The target is a FLYWCH-type domain-containing protein from Spodoptera.

Target sequence: MGIGVHIERICVGKQRKQLIMISNYTFARTTTDDRYWNCSKKYSTKCPAKLRFSDSGALLHYELEHNHEPPSYFKTKAGHYVKLS

Starting antibody Fv, numbered sequentially along each chain: VH: DVQLQESGPSLVKPSQTLSLTCSVTGDSVTTNYWSWIRKFPGNRLEYMGYVNRSGGARYNPSLKSRISITRDTSKNQYYLDLNSVTTEDTATYYCANWNGDYWGQGTLVTVSA VL: DIVLTQSPATLSVTPGNSVSLSCRASQSVETMLHWYQQKSHESPRLLIKYINKLESGIPSRFSGSGSGTDFTLSINSVETEDFGMYFCQQRYGRLRTFGGGTKLEIK

Structure prediction before any mutation:
């Protein structure tokens, strides 16, 4: 658990979509349930990376292997992120 | 099962272009990322670059002015072109998939007058 | 470029003994640190990805540990088939880089 990585919750765009960022890769919720997160590229590349959290927010399971290059983001002065590519 | 095989000349003269082919079986060059890596005398490995699923390439900055990585989807092959070679480009050249699970056997290319 | 420094350059060991190989990065690579084995006249073979995830078919005597900038490959009870070169690789930067290698040889 913990795994020695920086886990950052980020907000993307004007809608303030919440993603999780680990090592320049992003994860999106599978539903409105904050426990289950898949790589943002799951449907476009079948990327296997995923995260699972407990009800208390502890990281229970993770797959951090990606099958694609990381997306590019720019962090604005306001603190939200804009996807560049 | 995925297999990769390098082919091309084993001897290239200085100032010429080194051109290698990687033939891929068991997977498609359009559904994965594909890399070129070389090993110098003295066992130093250098990642040269890759081609992505859309055919775009990313290169080691030290090689960017001289390197091209391309593909031919009809032949299921991808290629390395390295321009203006010197004796310092003598190495064993490998093709490999993005995740590094599958490698070709490697081909030694000697750059000599 | 992210530089990976491997030590020792050569490690002599009697089969049956355990060893640890070091890889240090010039900046944090988080968990994006992988290990390859290369035996004479063979292509590199991926052993471990993401610090400690063993590839399918790799014996359990191999293990990885570390975080950020300091990483270790451990081989518990070295077997004769384990002799060869070991390279670390980082995939955190836009440019992937390899360490200089550690040669594991029979004592």
């Amino acid at each position: 658990m913990g795994i020695g990585v920086h886990i950052e919750r980020i907000c993307v765009g004007k809608q303030r979509k919440q993603l999780i960022m680990i090592s320049n890769y992003t994860f999106a919720r599978t539903t409105t349930d904050d426990r289950y997160w898949n790589c943002s590229k799951k449907y476009s590349t079948k990327c296997p990376a995923k995260l699972r959290f407990s009800d208390s927010g502890a990281l229970l399971h993770y797959e951090l292997e990606h099958n694609h290059e990381p997306p590019s983001y720019f962090k604005t002065k306001a603190g939200h992120y804009v996807k560049l590519s | 099962d995925v297999q990769l095989q390098e082919s091309g000349p084993s001897l290239v003269k200085p100032s010429q272009t080194l051109s290698l082919t990687c033939s891929v079986t068991g997977d498609s060059v359009t559904t994965n990322y594909w890399s070129w890596i070389r090993k110098f005398p003295g066992n130093r490995l250098e990642y040269m670059g890759y081609v992505n699923r859309s055919g775009g390439a990313r290169y080691n900055p030290s090689l960017k002015s001289r390197i091209s990585i391309t593909r031919d989807t009809s032949k299921n092959q991808y290629y390395l072109d390295l321009n203006s070679v010197t004796t310092e480009d003598t190495a064993t050249y490998y093709c490999a998939n993005w995740n590094g699970d599958y490698w070709g056997q490697g081909t030694l290319v000697t750059v000599s007058a | 470029d992210i530089v990976l420094t491997q030590s020792p350059a050569t490690l002599s060991v009697t089969p049956g003994n355990s060893v640890s190989l070091s890889c240090r990065a010039s900046q944090s690579v988080e968990t994006m640190l992988h290990w390859y084995q290369q035996k004479s006249h063979e292509s590199p073979r991926l052993l471990i990805k993401y610090i400690n995830k063993l590839e399918s078919g790799i014996p359990s005597r191999f293990s990885g540990s570390g975080s950020g900038t300091d990483f270790t490959l451990s081989i518990n009870s070295v077997e004769t088939e384990d002799f060869g070169m070991y390279f670390c690789q980082q995939r955190y930067g836009r440019l992937r880089t390899f360490g200089g290698g550690t040669k594991l040889e029979i004592k």

All structures and binding effects here are computer predictions, not measurements.

## Heavy-chain D101R

We begin in CDR-H3 with heavy-chain D101R, a predicted gain. The starting antibody has no reliable pose, and the arginine makes no consistent target contact, so contacts cannot explain the result. This variant becomes the parent.

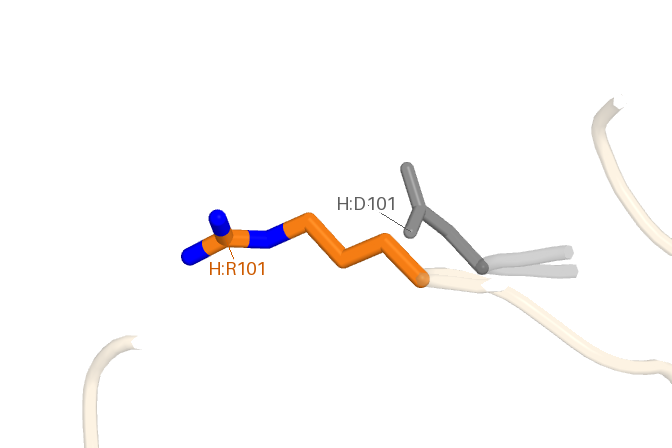
Heavy-chain D101R has no target residue near enough to draw; close-ups show old side chains in gray, new ones in orange and target residues in blue. Dashes in these pictures mark polar contacts in a single prediction; the description keeps to bonds found in a majority of the models.

## Light-chain M32Y

In CDR-L1, light-chain M32Y is predicted to be very damaging. The methionine rests against target S23 and Y25, whereas the tyrosine variant cannot be placed reliably. Perhaps this parent cannot accommodate a rigid ring here.

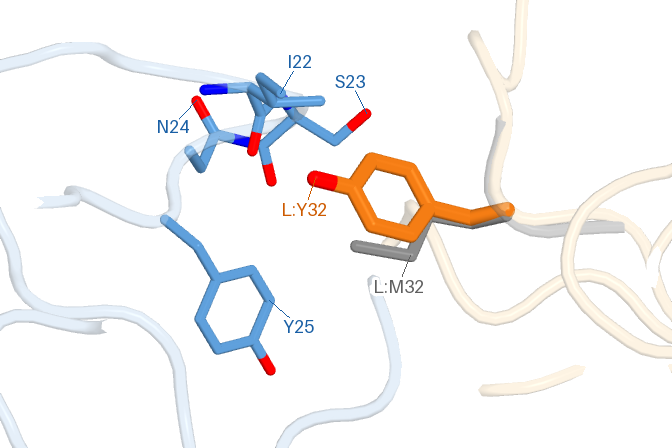
Light-chain M32Y, laid onto the parent's pose, with target I22, S23, N24 and Y25.

## Heavy-chain R53T, light-chain N52I

Next we pair heavy-chain R53T with light-chain N52I, and the predicted effect is negative. In CDR-H2, R53 lies against target N67 and hydrogen-bonds to its backbone; in CDR-L2, N52 touches target I3. The variant's pose is uncertain. Threonine may lack the arginine's reach, but either swap could be responsible.

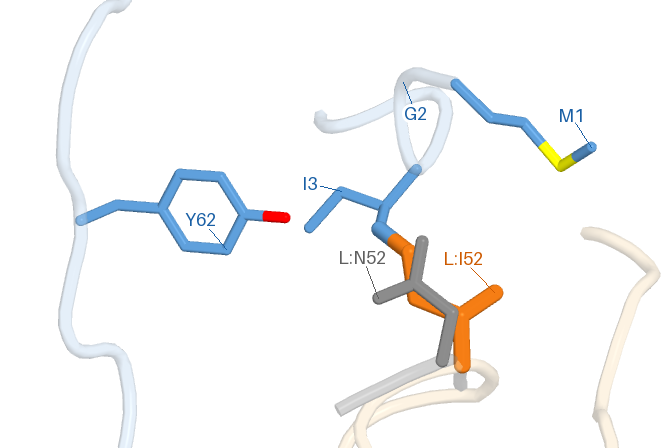
Light-chain N52I with target M1, G2, I3 and Y62.

## Heavy-chain N52L, light-chain E30D

With heavy-chain N52L and light-chain E30D, the antibody is predicted to bind more tightly. The asparagine only grazes target E69, while leucine packs against it, plausibly along its carbon stem. The shorter acid, D30, preserves the contact with target S23, including hydrogen bonds to its side chain and backbone. We cannot divide the credit, and both swaps enter the parent.

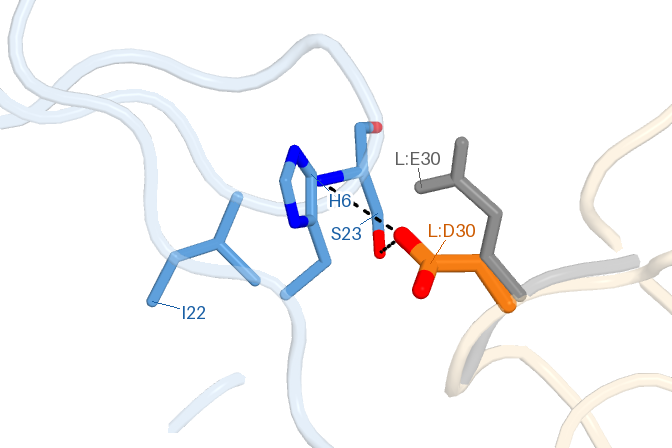
Light-chain E30D with target H6, I22 and S23.

## Heavy-chain W98M, light-chain Y92F

Heavy-chain W98M and light-chain Y92F, one in each CDR3, bring a large predicted loss. The parent's W98 spans target N67, H68 and E69, while Y92 just brushes target S23 and N24. No dependable pose emerges for the variant. Losing the broad tryptophan ring is the likelier cause, though neither swap is isolated.

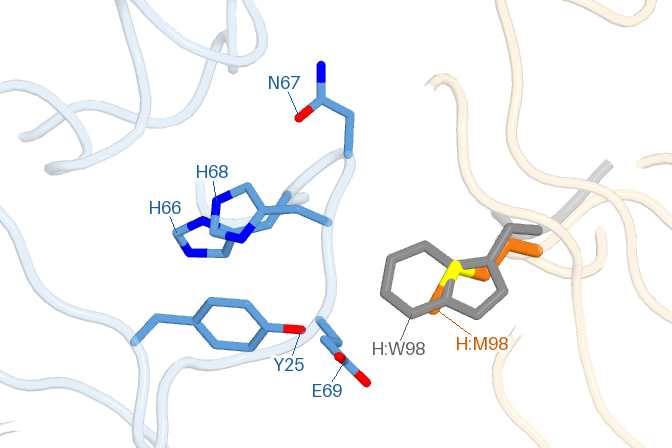
Heavy-chain W98M with target Y25 and H66 through E69.

## Light-chain M32Y

On the current parent, light-chain M32Y is predicted to be very harmful. Methionine still sits against target S23 and Y25, and tyrosine again leaves the pose unresolved. The two swaps adopted since its earlier test apparently do not help the ring fit.

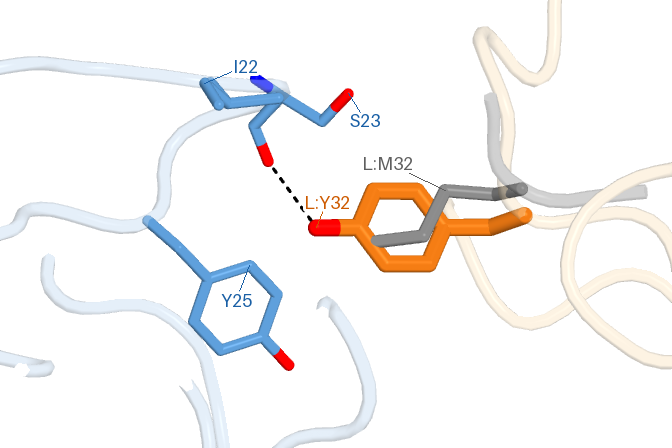
Light-chain M32Y with target I22, S23 and Y25.

## Light-chain D30Q and Y50R

Combining light-chain D30Q and Y50R gives a variant predicted to bind more weakly. Glutamine keeps the bonds to target S23. In CDR-L2, arginine still touches target L64 and E65, but trades tyrosine's hydrogen bond to the L64 backbone for a salt bridge with E63. Heavy-chain N99 also loses target E65 and H66, and heavy-chain R53 loses target T45. The new charge pair may not repay those losses.

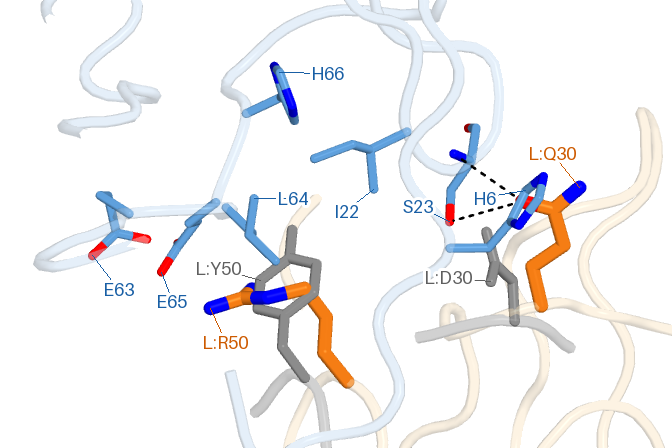
Light-chain Y50R and D30Q with target H6, I22, S23 and E63 through H66.

## Light-chain T31V and N52P

For light-chain T31V with N52P, the predicted effect is positive. Valine keeps threonine's contact with target V5, a natural hydrophobic match, but cannot make its hydrogen bond to target S23. Position 52 exchanges target I3 for Y62, whose ring offers proline a nonpolar surface.

Light-chain Y50 now also reaches target Y62 and E63, while a few contacts fade, including that of light-chain M32 with target Y25. This suggests a shift in how the light chain sits. We carry both swaps forward.

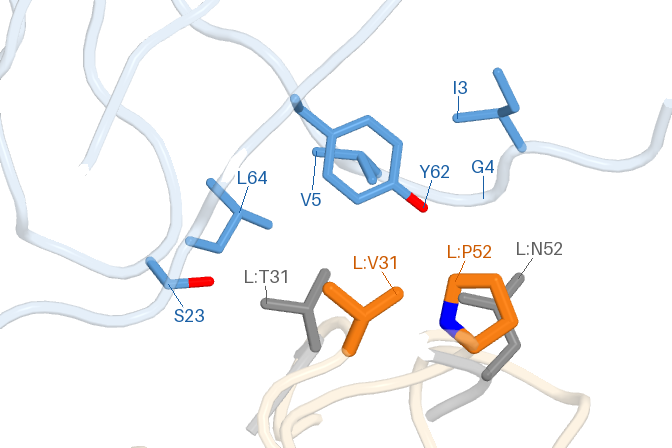
Light-chain T31V and N52P with target I3, G4, V5, S23, Y62 and L64.

## Heavy-chain Y33W and R58I

Heavy-chain Y33W plus R58I produces a steep predicted loss. In CDR-H1, Y33 touches target H68 and E69 and hydrogen-bonds to the E69 backbone; tryptophan contacts N67 and H68 instead. In CDR-H2, isoleucine cannot reproduce R58's salt bridge and scarcely reaches E69. Both swaps withdraw a polar partner from the same glutamate, which probably contributes.

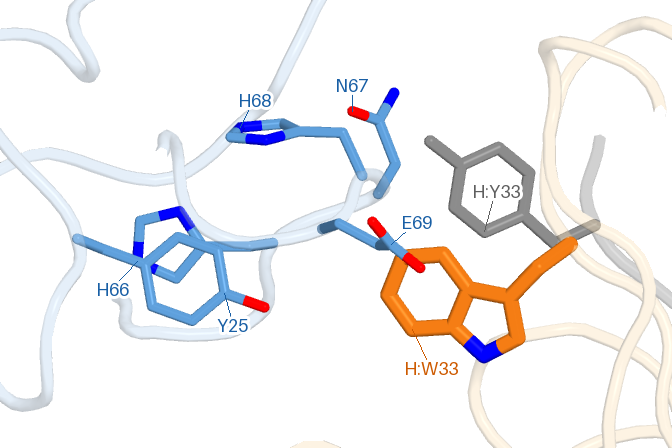
Heavy-chain Y33W with target Y25 and H66 through E69.

## Heavy-chain Y50M, light-chain K49H

Together, heavy-chain Y50M and light-chain K49H are predicted to be highly damaging. The tyrosine packs against and hydrogen-bonds to target E69, and the framework lysine forms a salt bridge with target E65. The variant has no trustworthy pose. Methionine lacks a hydroxyl and histidine is mostly neutral, so each could deprive a glutamate of its partner.

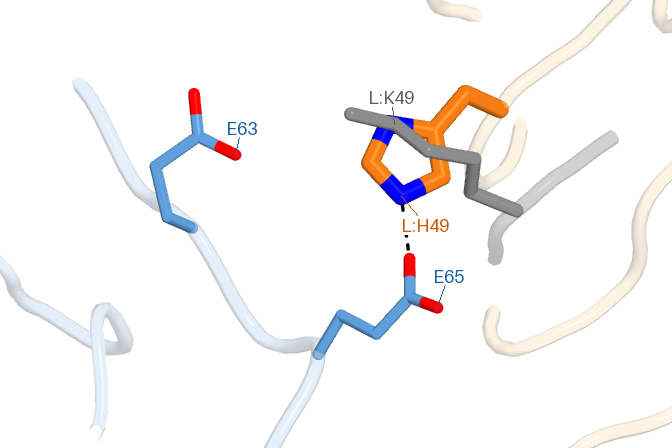
Light-chain K49H with target E63 and E65.

## Light-chain M32Y

Applied to the parent we have now, light-chain M32Y is predicted to be advantageous. Methionine touches only target S23; tyrosine keeps that contact, packs against target L64 and hydrogen-bonds to its backbone. Light-chain K49 switches its salt bridge from target E65 to E63, and heavy-chain L52 leaves target E69.

Why the reversal? Only light-chain T31V and N52P separate this test from the previous one, so one or both presumably let the ring reach L64. A swap's value depends on its surroundings, and Y32 joins the parent.

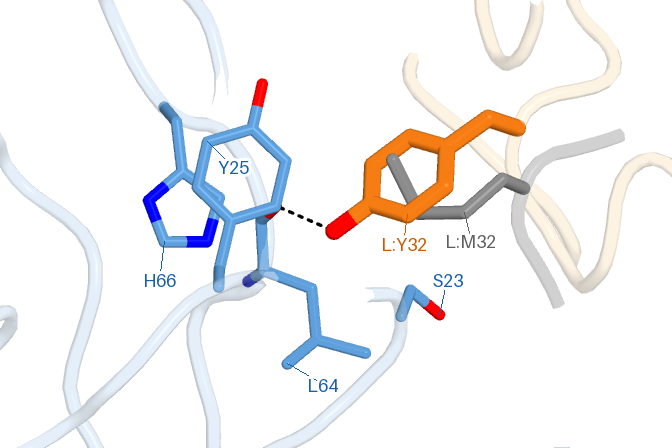
Light-chain M32Y with target S23, Y25, L64 and H66.

## Light-chain D30S and V31Y

With light-chain D30S and V31Y, we get a variant predicted to bind much more weakly. Serine retains a hydrogen bond to target S23, but both positions leave target V5. Y31 instead lies against target I22, S23 and L64, and light-chain Y32 loses L64. The added ring may displace its neighbor.

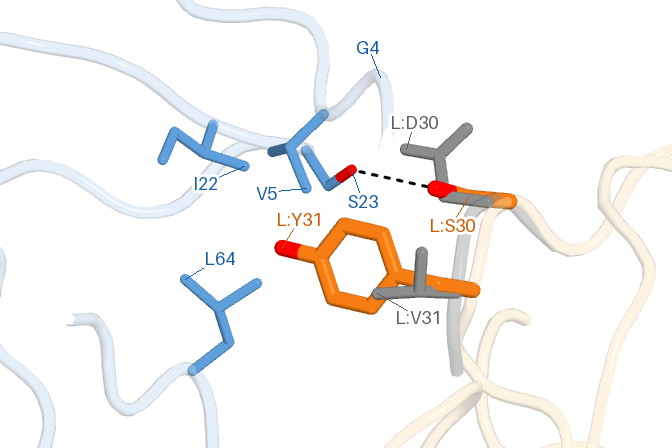
Light-chain V31Y and D30S with target G4, V5, I22, S23 and L64.

## Light-chain D30W and Y92D

Light-chain D30W with Y92D is predicted to be harmful. Tryptophan abandons target V5 and S23 for I22, L59, Y62 and L64, while D92 replaces tyrosine's packing against S23 with a hydrogen bond. Light-chain V31 loses target V5, and heavy-chain N99 loses target E65 and H66. The new hydrophobic contacts seem to come at the expense of established ones.

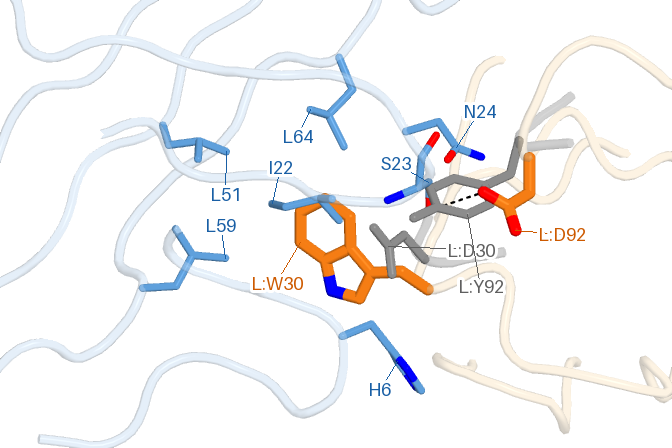
Light-chain D30W and Y92D, with the parent laid onto the new pose, near target H6, I22, S23, N24, L51, L59 and L64.

## Light-chain K49Y

On its own, light-chain K49Y causes a large predicted loss. Lysine forms a salt bridge with target E63, whereas tyrosine only skims E63 and E65. Light-chain Y32 also loses target L64. As the histidine variant suggested, this acidic patch seems to need a positive charge.

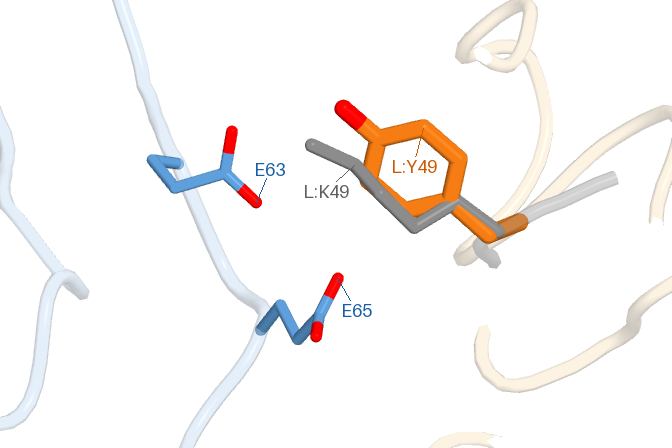
Light-chain K49Y with target E63 and E65.

## Light-chain Y32E

The predicted effect of light-chain Y32E is negative. Glutamate still touches target S23 but loses both the packing and the backbone hydrogen bond at target L64. A charged side chain is probably a poor substitute for a ring beside that leucine.

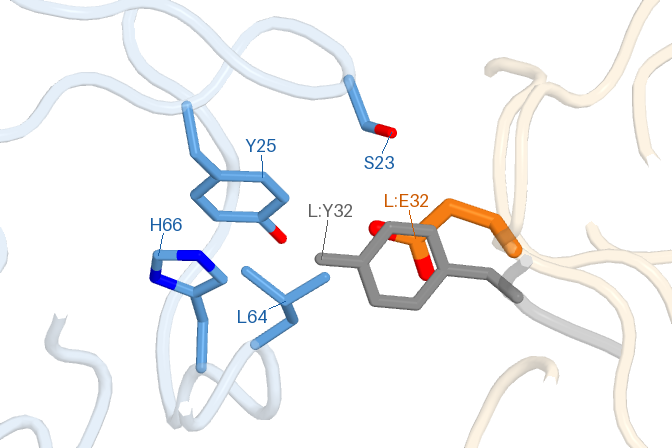
Light-chain Y32E with target S23, Y25, L64 and H66.

## Light-chain Y50N

Light-chain Y50N is predicted to be severely damaging. Tyrosine covers target Y62 through E65, hydrogen-bonding to E63 and the L64 backbone. Asparagine holds on to L64 alone, and light-chain Y32 loses its own bond to that backbone. Keeping one hydrogen bond apparently cannot replace the ring's broad coverage.

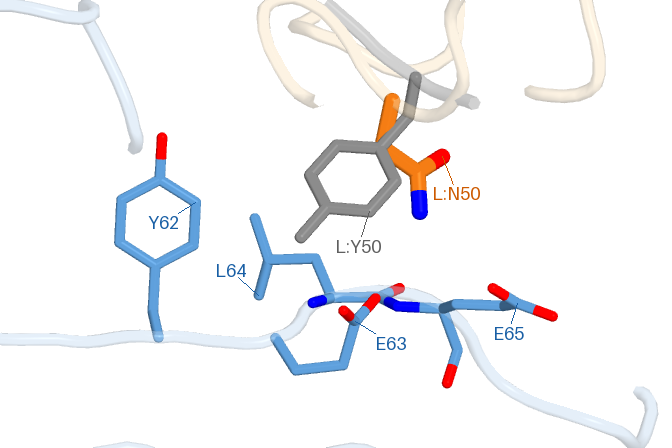
Light-chain Y50N with target Y62 through E65.

## What the target wants

The best design carries heavy-chain N52L and D101R with light-chain E30D, T31V, M32Y and N52P. It has a confident modelled interface and is predicted to bind far more tightly than the start.

Its sequence is: VH: DVQLQESGPSLVKPSQTLSLTCSVTGDSVTTNYWSWIRKFPGNRLEYMGYVLRSGGARYNPSLKSRISITRDTSKNQYYLDLNSVTTEDTATYYCANWNGRYWGQGTLVTVSA VL: DIVLTQSPATLSVTPGNSVSLSCRASQSVDVYLHWYQQKSHESPRLLIKYIPKLESGIPSRFSGSGSGTDFTLSINSVETEDFGMYFCQQRYGRLRTFGGGTKLEIK

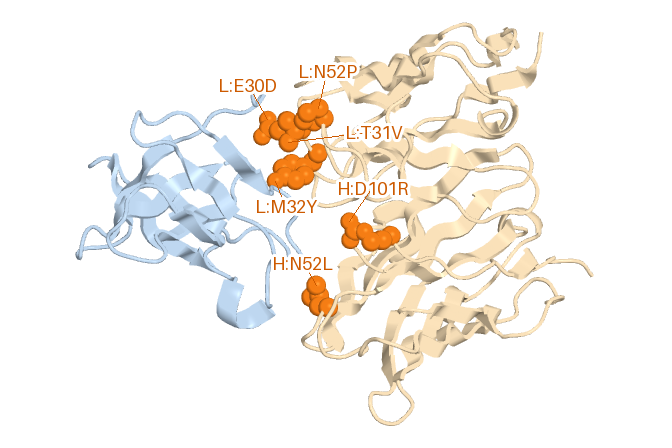
The final complex, with the target in pale blue, the antibody in pale orange and changed side chains as orange spheres.

The predictions favor a binder that follows the target from Y62 to E69 and supplies its glutamates with positive partners: light-chain K49 for E63, heavy-chain R101 for E65 in this final pose, and heavy-chain R58 for E69.

They also favor aromatic rings along that stretch. Light-chain Y50 and, in this setting, Y32 pack against target L64 and hydrogen-bond to its backbone. Heavy-chain Y33, Y50 and W98 gather around target N67 to E69, although their swaps were tested only in pairs. Heavy-chain R53 and N99 add hydrogen bonds to the target backbone at N67 and H66.

Near target V5 and S23, the preference is for compact side chains, polar at light-chain 30 and nonpolar at 31. The predictions argue against bulky rings at those positions, against removing the glutamates' partners, and against giving up the light-chain tyrosines that meet target L64.